Fitting an antibody to a Streptomycetaceae DUF7848 protein

The surface this antibody covers is a glycine-rich loop, flanked by strand residues on one side and a helix bearing tryptophan and arginines on the other. It belongs to a DUF7848 domain-containing protein from Streptomycetaceae, and the sequence here may be just one domain of that protein.

Target: MSTRAIYRHVVHTIRHAPEGGITYEAFCVTGGCGAESGPHPEQEAAQDWALRHTGRTGHDLFRRVFTDHAEVTRAE

Starting antibody Fv: VH: QVHLVQSGSELKKPGASVKVSCKASGYTFTDQVFKWVRQAPGQGLEWMGWINADTGETAYAQGFTGRFVFSLDTSVDTAFLEISSLKTEDTGIYYCATHKDHRFSRRPYSAYDKAVWGRGTLVTVSS VL: QSVLTQPPSASGTPGQSVNISCSGSSSNIGENLVYWYQQLPGTAPKLLIYRNNERRSGVPDRFSGSKSDTSASLAISGLRSEDEADYYCATFGDDSPVFLFGGGTKLTVL

Modelled complex:
Amino acid sequence: MSTRAIYRHVVHTIRHAPEGGITYEAFCVTGGCGAESGPHPEQEAAQDWALRHTGRTGHDLFRRVFTDHAEVTRAE
Amino acid sequence: QVHLVQSGSELKKPGASVKVSCKASGYTFTDQVFKWVRQAPGQGLEWMGWINADTGETAYAQGFTGRFVFSLDTSVDTAFLEISSLKTEDTGIYYCATHKDHRFSRRPYSAYDKAVWGRGTLVTVSS
Amino acid sequence: QSVLTQPPSASGTPGQSVNISCSGSSSNIGENLVYWYQQLPGTAPKLLIYRNNERRSGVPDRFSGSKSDTSASLAISGLRSEDEADYYCATFGDDSPVFLFGGGTKLTVL
């Protein structure tokens, strides 16, 4: 005789954790350029960097990265 | 891991040509960007430019737009620097360096953090 | 002449600290990330610092970088004899499609 363990399924929520904010970065992916904005706390700063980079170099393709933190809370 | 093996030392006379090779292994060759750096005797480092191994696109720094040509041979996973009409001022060590093209990276890496360097090729131009 | 200006030499004694400066402009250093390379005698350059102040894996924490709008600095604390090398700053130039090196600084550990 064998008994299977029954695992309790508990509802969880996942939410943006505001304490970490959002970090915005842009990376020039044109050819072998390799230029990047670095991390910025505001999207406009990374965007403005990319626009100025295009104005100076003609490079017009960027990878954008958005980084935040999430918190998982167990419902009772 | 990417490994770069550069061709051996070259001794040339003014007016000749030289072709320095940089053989890559350890990555898909066409995912790479190859960069070339010159160091004249007793001098600092100079970025010469780059070539993208997927697209063939090149960029040359100011002062390297004439006699210097980057090329590739994908059949042997090798990047080349050719210098024509050699001058005594071309004497120096020529380094290749490579990094993965950002378009082929799934993580947002700095291109330069992952760069791998060859050991350099000494080119001597003398009469 | 380099767009990024470094002192041609620097020196210190074992255990002390040294700063190596890199002077440029708001359009290169101010707007772009700064990188630092070490070149030991007879070897290829090695990246130490990227993104202004991030150490490459394996680089001791006694190496640190910082920048302002027109200049950058590499700080080396707890100097050791193996730190004797040439050091280069680098960043993206105004009109250049390629990366630019500073003129280099020869560090002597006395």

The prefixes H: and L: mark heavy and light chain residues, numbered sequentially along each chain, and target residues have no prefix. All structures and effects are computed rather than measured, by comparing how favorable the modelled interfaces look. Each design edits the template, meaning the best sequence so far.

The first design is H:H102R/H:Y112F/L:D95G. The starting antibody has no reliable placement on the target, so the old residues have no known partners. Predicted affinity is higher, and this becomes the template. H:R102 brushes R63, H:F112 grazes G34, and L:G95 just reaches R56. Removing an aspartate may give the light chain's CDR3 loop more freedom, but these faint contacts explain little.

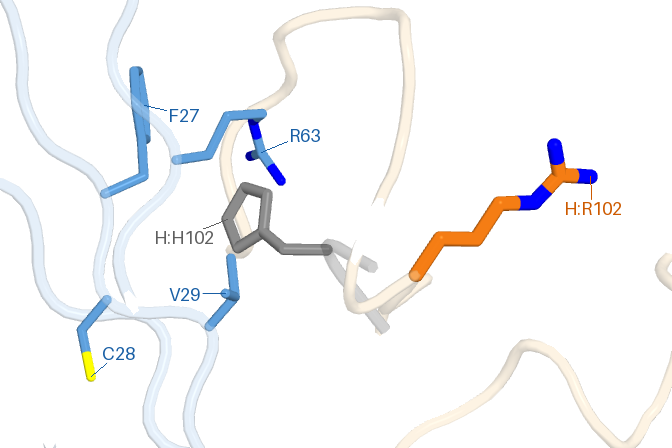
H:H102R near F27, C28, V29 and R63, with the old side chain gray, the new one orange and target residues blue. These views use one predicted model apiece and draw its polar contacts as dashes; only those that persist from model to model count as bonds in the text.

Next comes H:W50M/H:A111H/L:S26Q. The tryptophan lies against G31 and G32, the alanine against G34, and the serine skims R56. Predicted affinity is about the same, so the template stays. H:M50 rests on G32 and C33, while the other new residues find no lasting partner. A hydrogen bond from H:H99 to the G32 backbone appears as one from H:N52 to the G31 backbone disappears, so gains and losses may cancel.

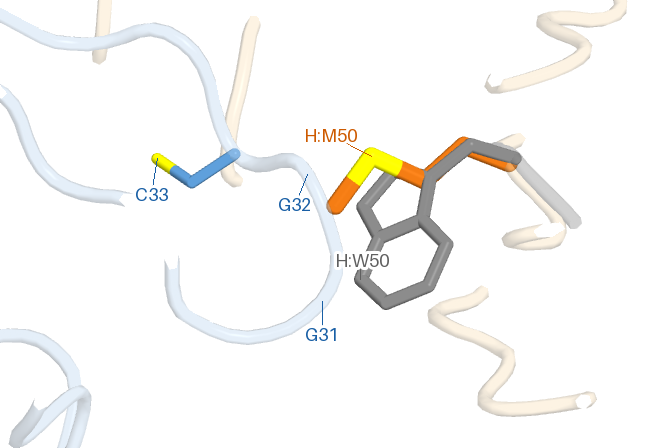
H:W50M beside G31, G32 and C33.

H:R107A/L:F92L shrinks an arginine at the fringe of R63 and a phenylalanine that covers C33, G34 and A35. The pair is predicted to diminish binding, and the model cannot place the antibody with confidence. A flat ring suits the exposed backbone around a glycine, so losing it is the likelier cause, though neither edit is tested alone.

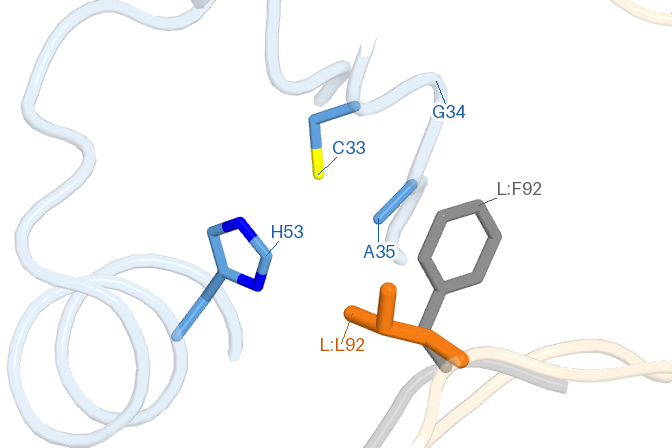
L:F92L with C33, G34, A35 and H53.

In L:E31D/L:V98P, the glutamate forms salt bridges with R52 and R56 and hydrogen bonds to W49 through its backbone, while the valine only skirts C33 and H59. These edits are expected to enhance affinity, and both join the template. L:D31 keeps the same interactions with a shorter side chain, and L:P98 settles against C33 and T57. Closer packing and less flexible residues could both contribute.

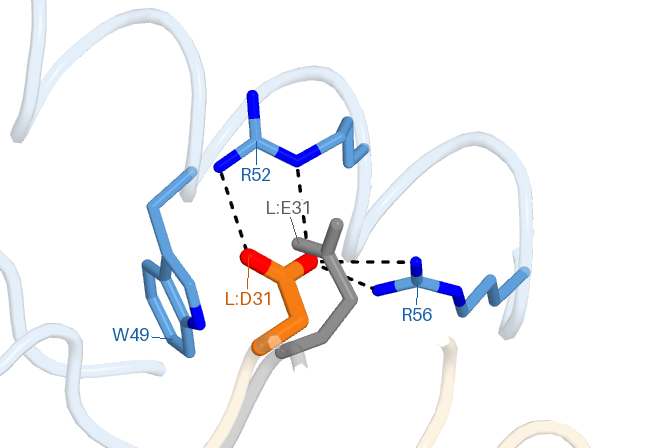
L:E31D next to W49, R52 and R56.

H:F104R/L:N32T/L:D94R replaces a phenylalanine resting on L61, an asparagine hydrogen bonded to W49, and an aspartate lightly touching R56. Predicted affinity is far lower, with no dependable binding arrangement. Each edit is suspect: the first puts charge at a nonpolar contact, the second may break the hydrogen bond, and the third brings arginine near arginine.

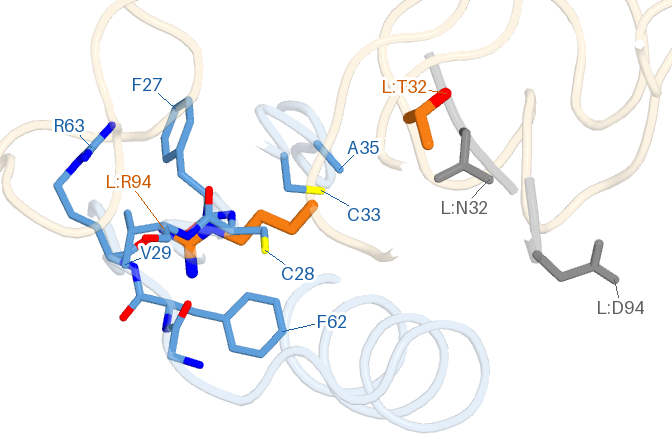
L:D94R and L:N32T laid onto the template's pose, with target residues including F27, C33, L61 and R63.

L:Y35P/L:D94S alters two residues with marginal contacts, the tyrosine to E36 and the aspartate to R56. The model predicts sharply diminished binding and finds no convincing position for the antibody. Such light contacts hardly account for this. Proline may distort the backbone at L:35, or the aspartate may help shape its own loop.

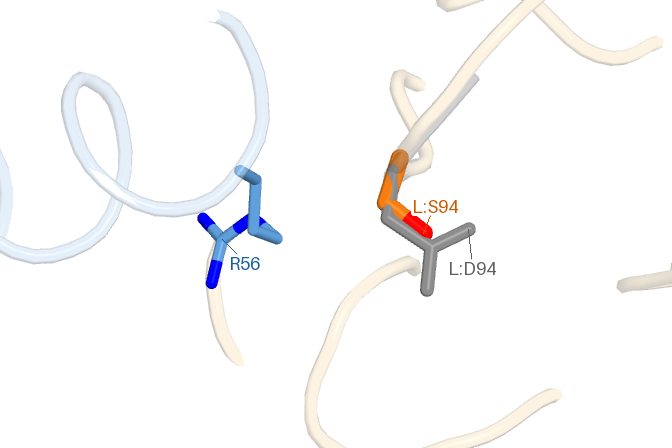
L:D94S near R56.

H:V33A/H:A111V swaps small nonpolar residues facing the glycine-rich loop, where the valine meets G32 and the alanine meets G34. This exchange is predicted to boost binding and is carried forward. H:A33 only grazes G31 and G32, H:V111 retains the G34 contact, and H:N52 now nestles against G31. Trimming H:33 may let its neighbors fit the loop more closely.

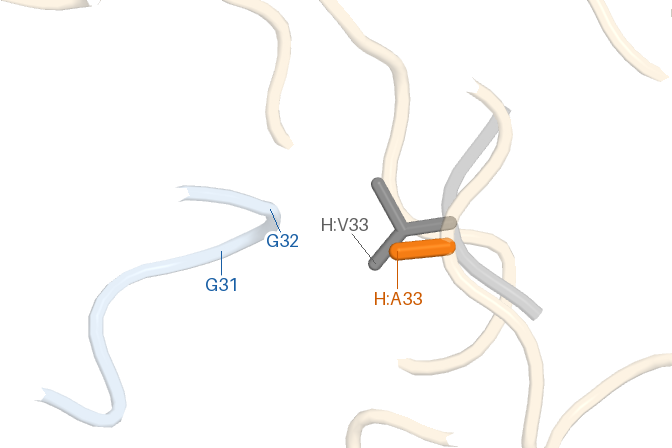
H:V33A facing G31 and G32.

The next design is L:R56K/L:D94F/L:S96P. The light chain arginine has no regular target partner, the aspartate brushes the target's R56, and the serine sits against H59 and hydrogen bonds to it. The combination is expected to reduce affinity greatly, and the modelled complex becomes unreliable. Losing the serine's hydroxyl while adding a bulky ring nearby may be more than this loop can absorb in the current template.

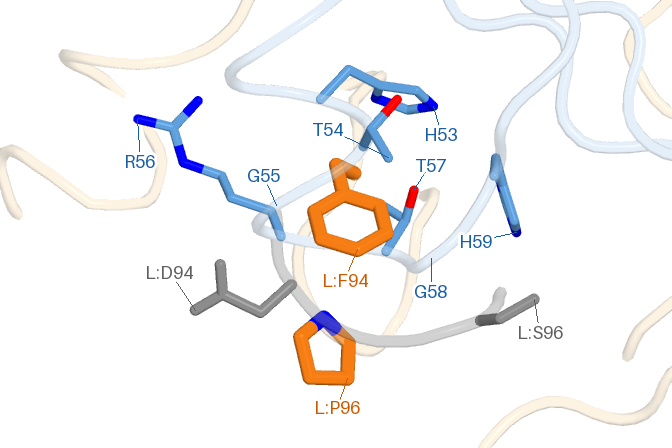
L:D94F and L:S96P laid onto the template's pose, with the target stretch from H53 to H59.

H:Y109P/L:S96P/L:P98A changes that serine again, along with a tyrosine skimming F27 and R63 and the proline lying on C33, T57 and H59. Predicted affinity is lower. H:P109 presses on F27 and R63, and H:F112 on G34, but neither L:P96 nor L:A98 keeps hold of the target. The heavy chain's gains apparently fail to repay what is lost around H59.

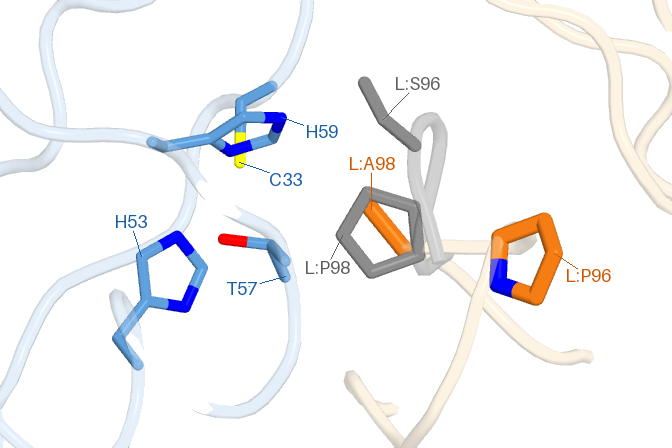
L:P98A and L:S96P near C33, H53, T57 and H59.

H:K100E/L:G95D/L:P98A pairs the same proline replacement with edits to a lysine that makes no persistent contact and a glycine whose backbone hydrogen bonds to that of R56. This set is expected to reduce affinity. H:E100 remains unengaged, L:D95 preserves the backbone bond, and H:F112 gains packing on G34, but L:A98 only just reaches T57. Both designs with L:A98 lose ground, suggesting that the proline's packing matters.

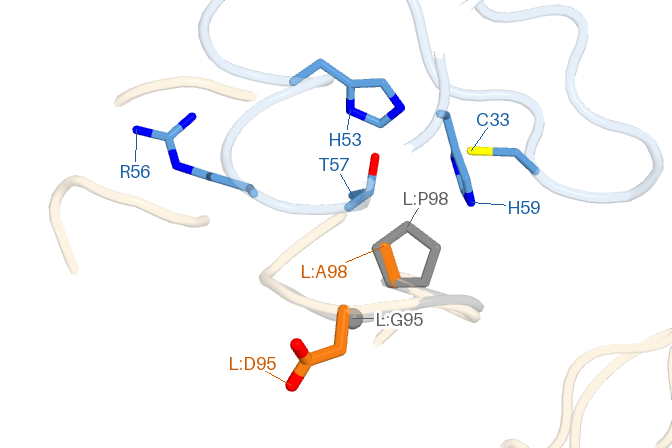
L:P98A and L:G95D with C33, H53, R56, T57 and H59.

In H:S105G/H:Y109P/L:D31E, the serine and tyrosine lie at the edge of R63, the tyrosine also skims F27, and the aspartate pairs with R52 and R56. Predicted affinity drops. H:G105 and H:R107 gain backbone hydrogen bonds to R63, and H:P109 and H:F112 pack more closely, yet H:S110 loses its bond to E36. L:E31 keeps its salt bridges but no longer lies snugly on R56. The shorter acid may fit better, although H:P109, also present in an earlier loss, could share the blame.

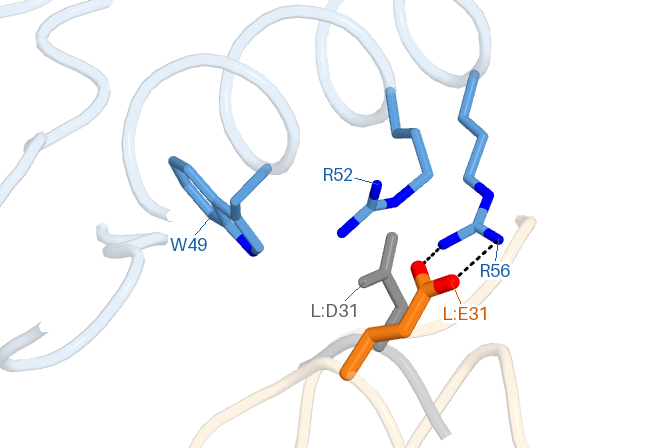
L:D31E beside W49, R52 and R56.

L:D94F/L:S96P revisits the aspartate near R56 and the serine bonded to H59, this time leaving L:R56 alone. Binding is predicted to diminish steeply, and no trustworthy placement emerges. The earlier collapse therefore did not require L:R56K, as these two loop edits suffice on this template.

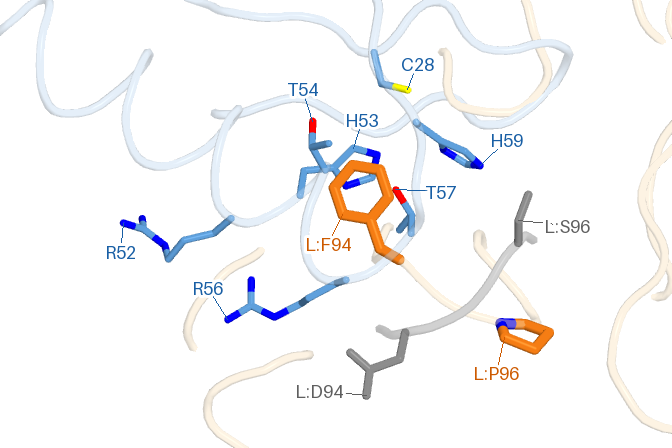
L:D94F and L:S96P laid onto the template's pose, with target residues including R52, R56, T57 and H59.

H:F104K/L:D94F replaces the phenylalanine on L61 together with the same aspartate near R56. Here predicted affinity is much lower, and the antibody's position is again uncertain. Lysine may suit L61 poorly, but every design so far that changes L:D94 has fallen this heavily, which hints that the current template depends on it.

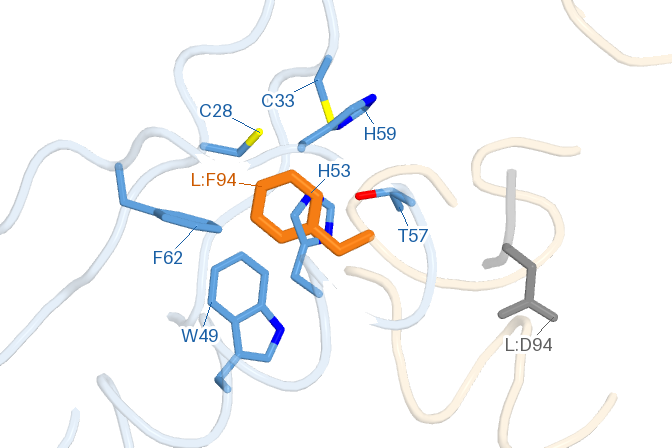
L:D94F laid onto the template's pose, with target residues including C33, W49, H53 and H59.

H:Y109G/L:S96P removes the tyrosine that skims F27 and R63 and the serine that bonds to H59. The pair is predicted to boost binding, giving a new template. L:P96 hydrogen bonds to H59 through its backbone, and H:G109 lightly touches F27 and E36. H:R102 now lies on F27 and bonds to the backbone of C28 and G34, while H:R103 and H:F104 leave L61 and H:S110 releases E36. Since L:S96P also appears in losing designs, a plausible reading is that glycine lets the heavy chain's CDR3 loop rearrange, bringing its arginine into play.

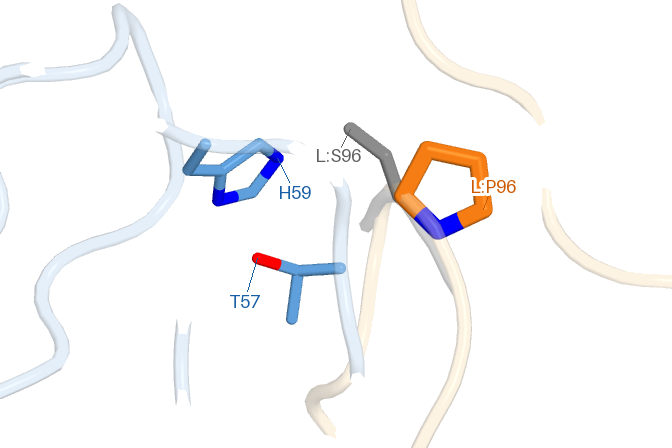
L:S96P beside T57 and H59.

H:S105L/L:D94F/L:P97A edits a serine whose backbone now bonds to R63, the aspartate that now rests on R56, and a proline with no stable target contact. Predicted affinity rises, and all three edits are kept. H:L105 retains the backbone bond, L:F94 lies against R56, and L:A97 stays out of contact. H:R106 takes over from H:R102 in bonding to R63, H:P108 packs there too, and L:P98 gains H59, while L:S27 leaves R56. An aromatic ring can pack well against arginine, but given its earlier failures, L:F94 probably depends on the changed surroundings, perhaps including L:A97.

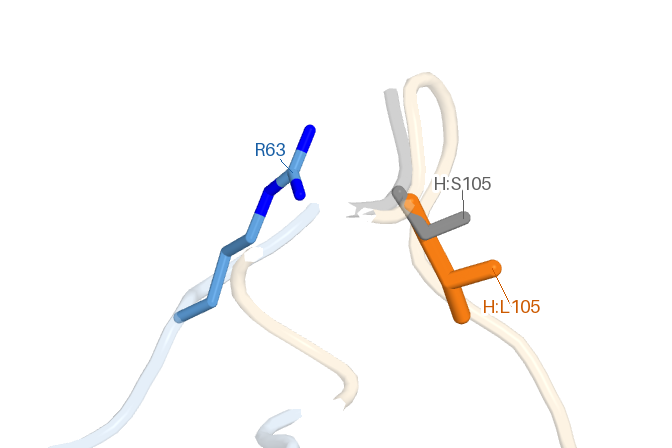
H:S105L next to R63.

H:R102Q/L:Y35L changes a tyrosine grazing G34 and E36 and a well-connected arginine, which packs against F27 and G34, bonds to the backbone of C28, G34 and A35, and forms a salt bridge with E36. Predicted affinity is essentially unchanged, and the template stands. H:Q102 lies on F27 and V29 and bonds to R63 through its backbone, as H:R106 loses that link. L:L35 makes no lasting contact, and L:S27 returns to R56. The new contacts may compensate for the arginine's network.

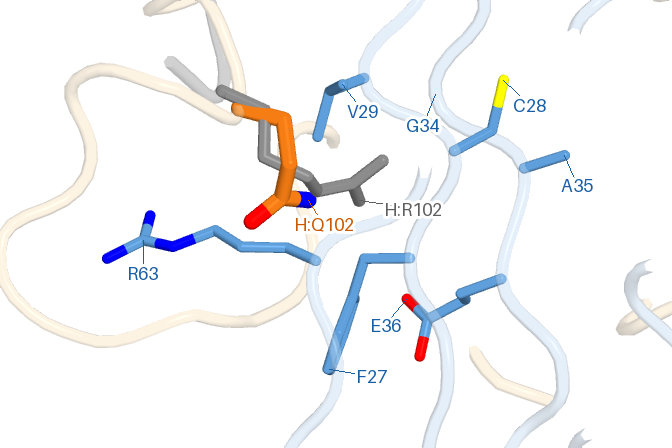
H:R102Q among F27, C28, V29, G34, A35, E36 and R63.

The best design overall is the template completed by H:S105L/L:D94F/L:P97A. Its modelled interface is confident, and its predicted affinity is far higher than that of the starting antibody.

Final antibody: VH: QVHLVQSGSELKKPGASVKVSCKASGYTFTDQAFKWVRQAPGQGLEWMGWINADTGETAYAQGFTGRFVFSLDTSVDTAFLEISSLKTEDTGIYYCATHKDRRFLRRPGSVFDKAVWGRGTLVTVSS VL: QSVLTQPPSASGTPGQSVNISCSGSSSNIGDNLVYWYQQLPGTAPKLLIYRNNERRSGVPDRFSGSKSDTSASLAISGLRSEDEADYYCATFGFGPAPFLFGGGTKLTVL

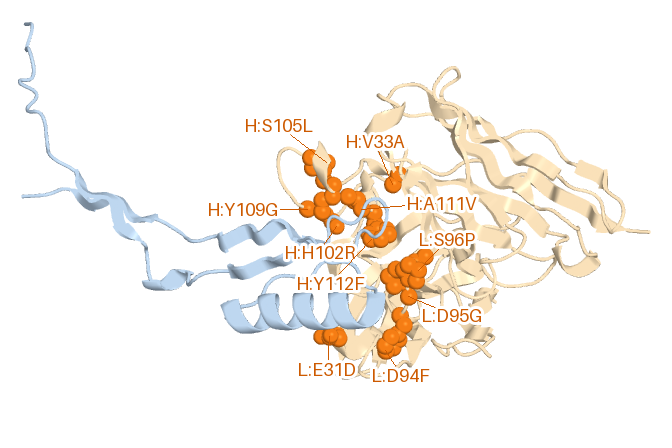
The final complex, with the target pale blue, the antibody pale orange, and side chains that differ from the start as orange spheres.

For this target, the predictions favor covering the glycine-rich loop with flat or nonpolar side chains: H:W50 over T30 to G32, L:F92 over C33 to A35, and H:F112 on G34. Methionine appears acceptable at H:50, and a small residue is favored at H:33. Polar side chains at H:K35 and H:N52 meet the loop's exposed backbone.

Along the helix, the models favor a short acid at L:31 for R52 and R56, asparagine at L:32 for W49, and proline at L:98 for C33, T57 and H59. L:G95 and L:P96 supply backbone hydrogen bonds to R56 and H59. On the strand side, the favored heavy chain loop has glycine at H:109, proline at H:108 against F27, R63 and V65, and backbone bonds to R63 from H:L105 and H:R106. Both L:R51 and H:R102 pair with E36, though glutamine seems tolerable at H:102.

The predictions discourage alanine at L:98, proline at H:109 or L:35, leucine at L:92 and positive charge at H:104, although each is seen only alongside other edits. Above all, they advise against changing L:94 without regard to its neighbors, since phenylalanine there is favored only together with the other loop changes in the final design.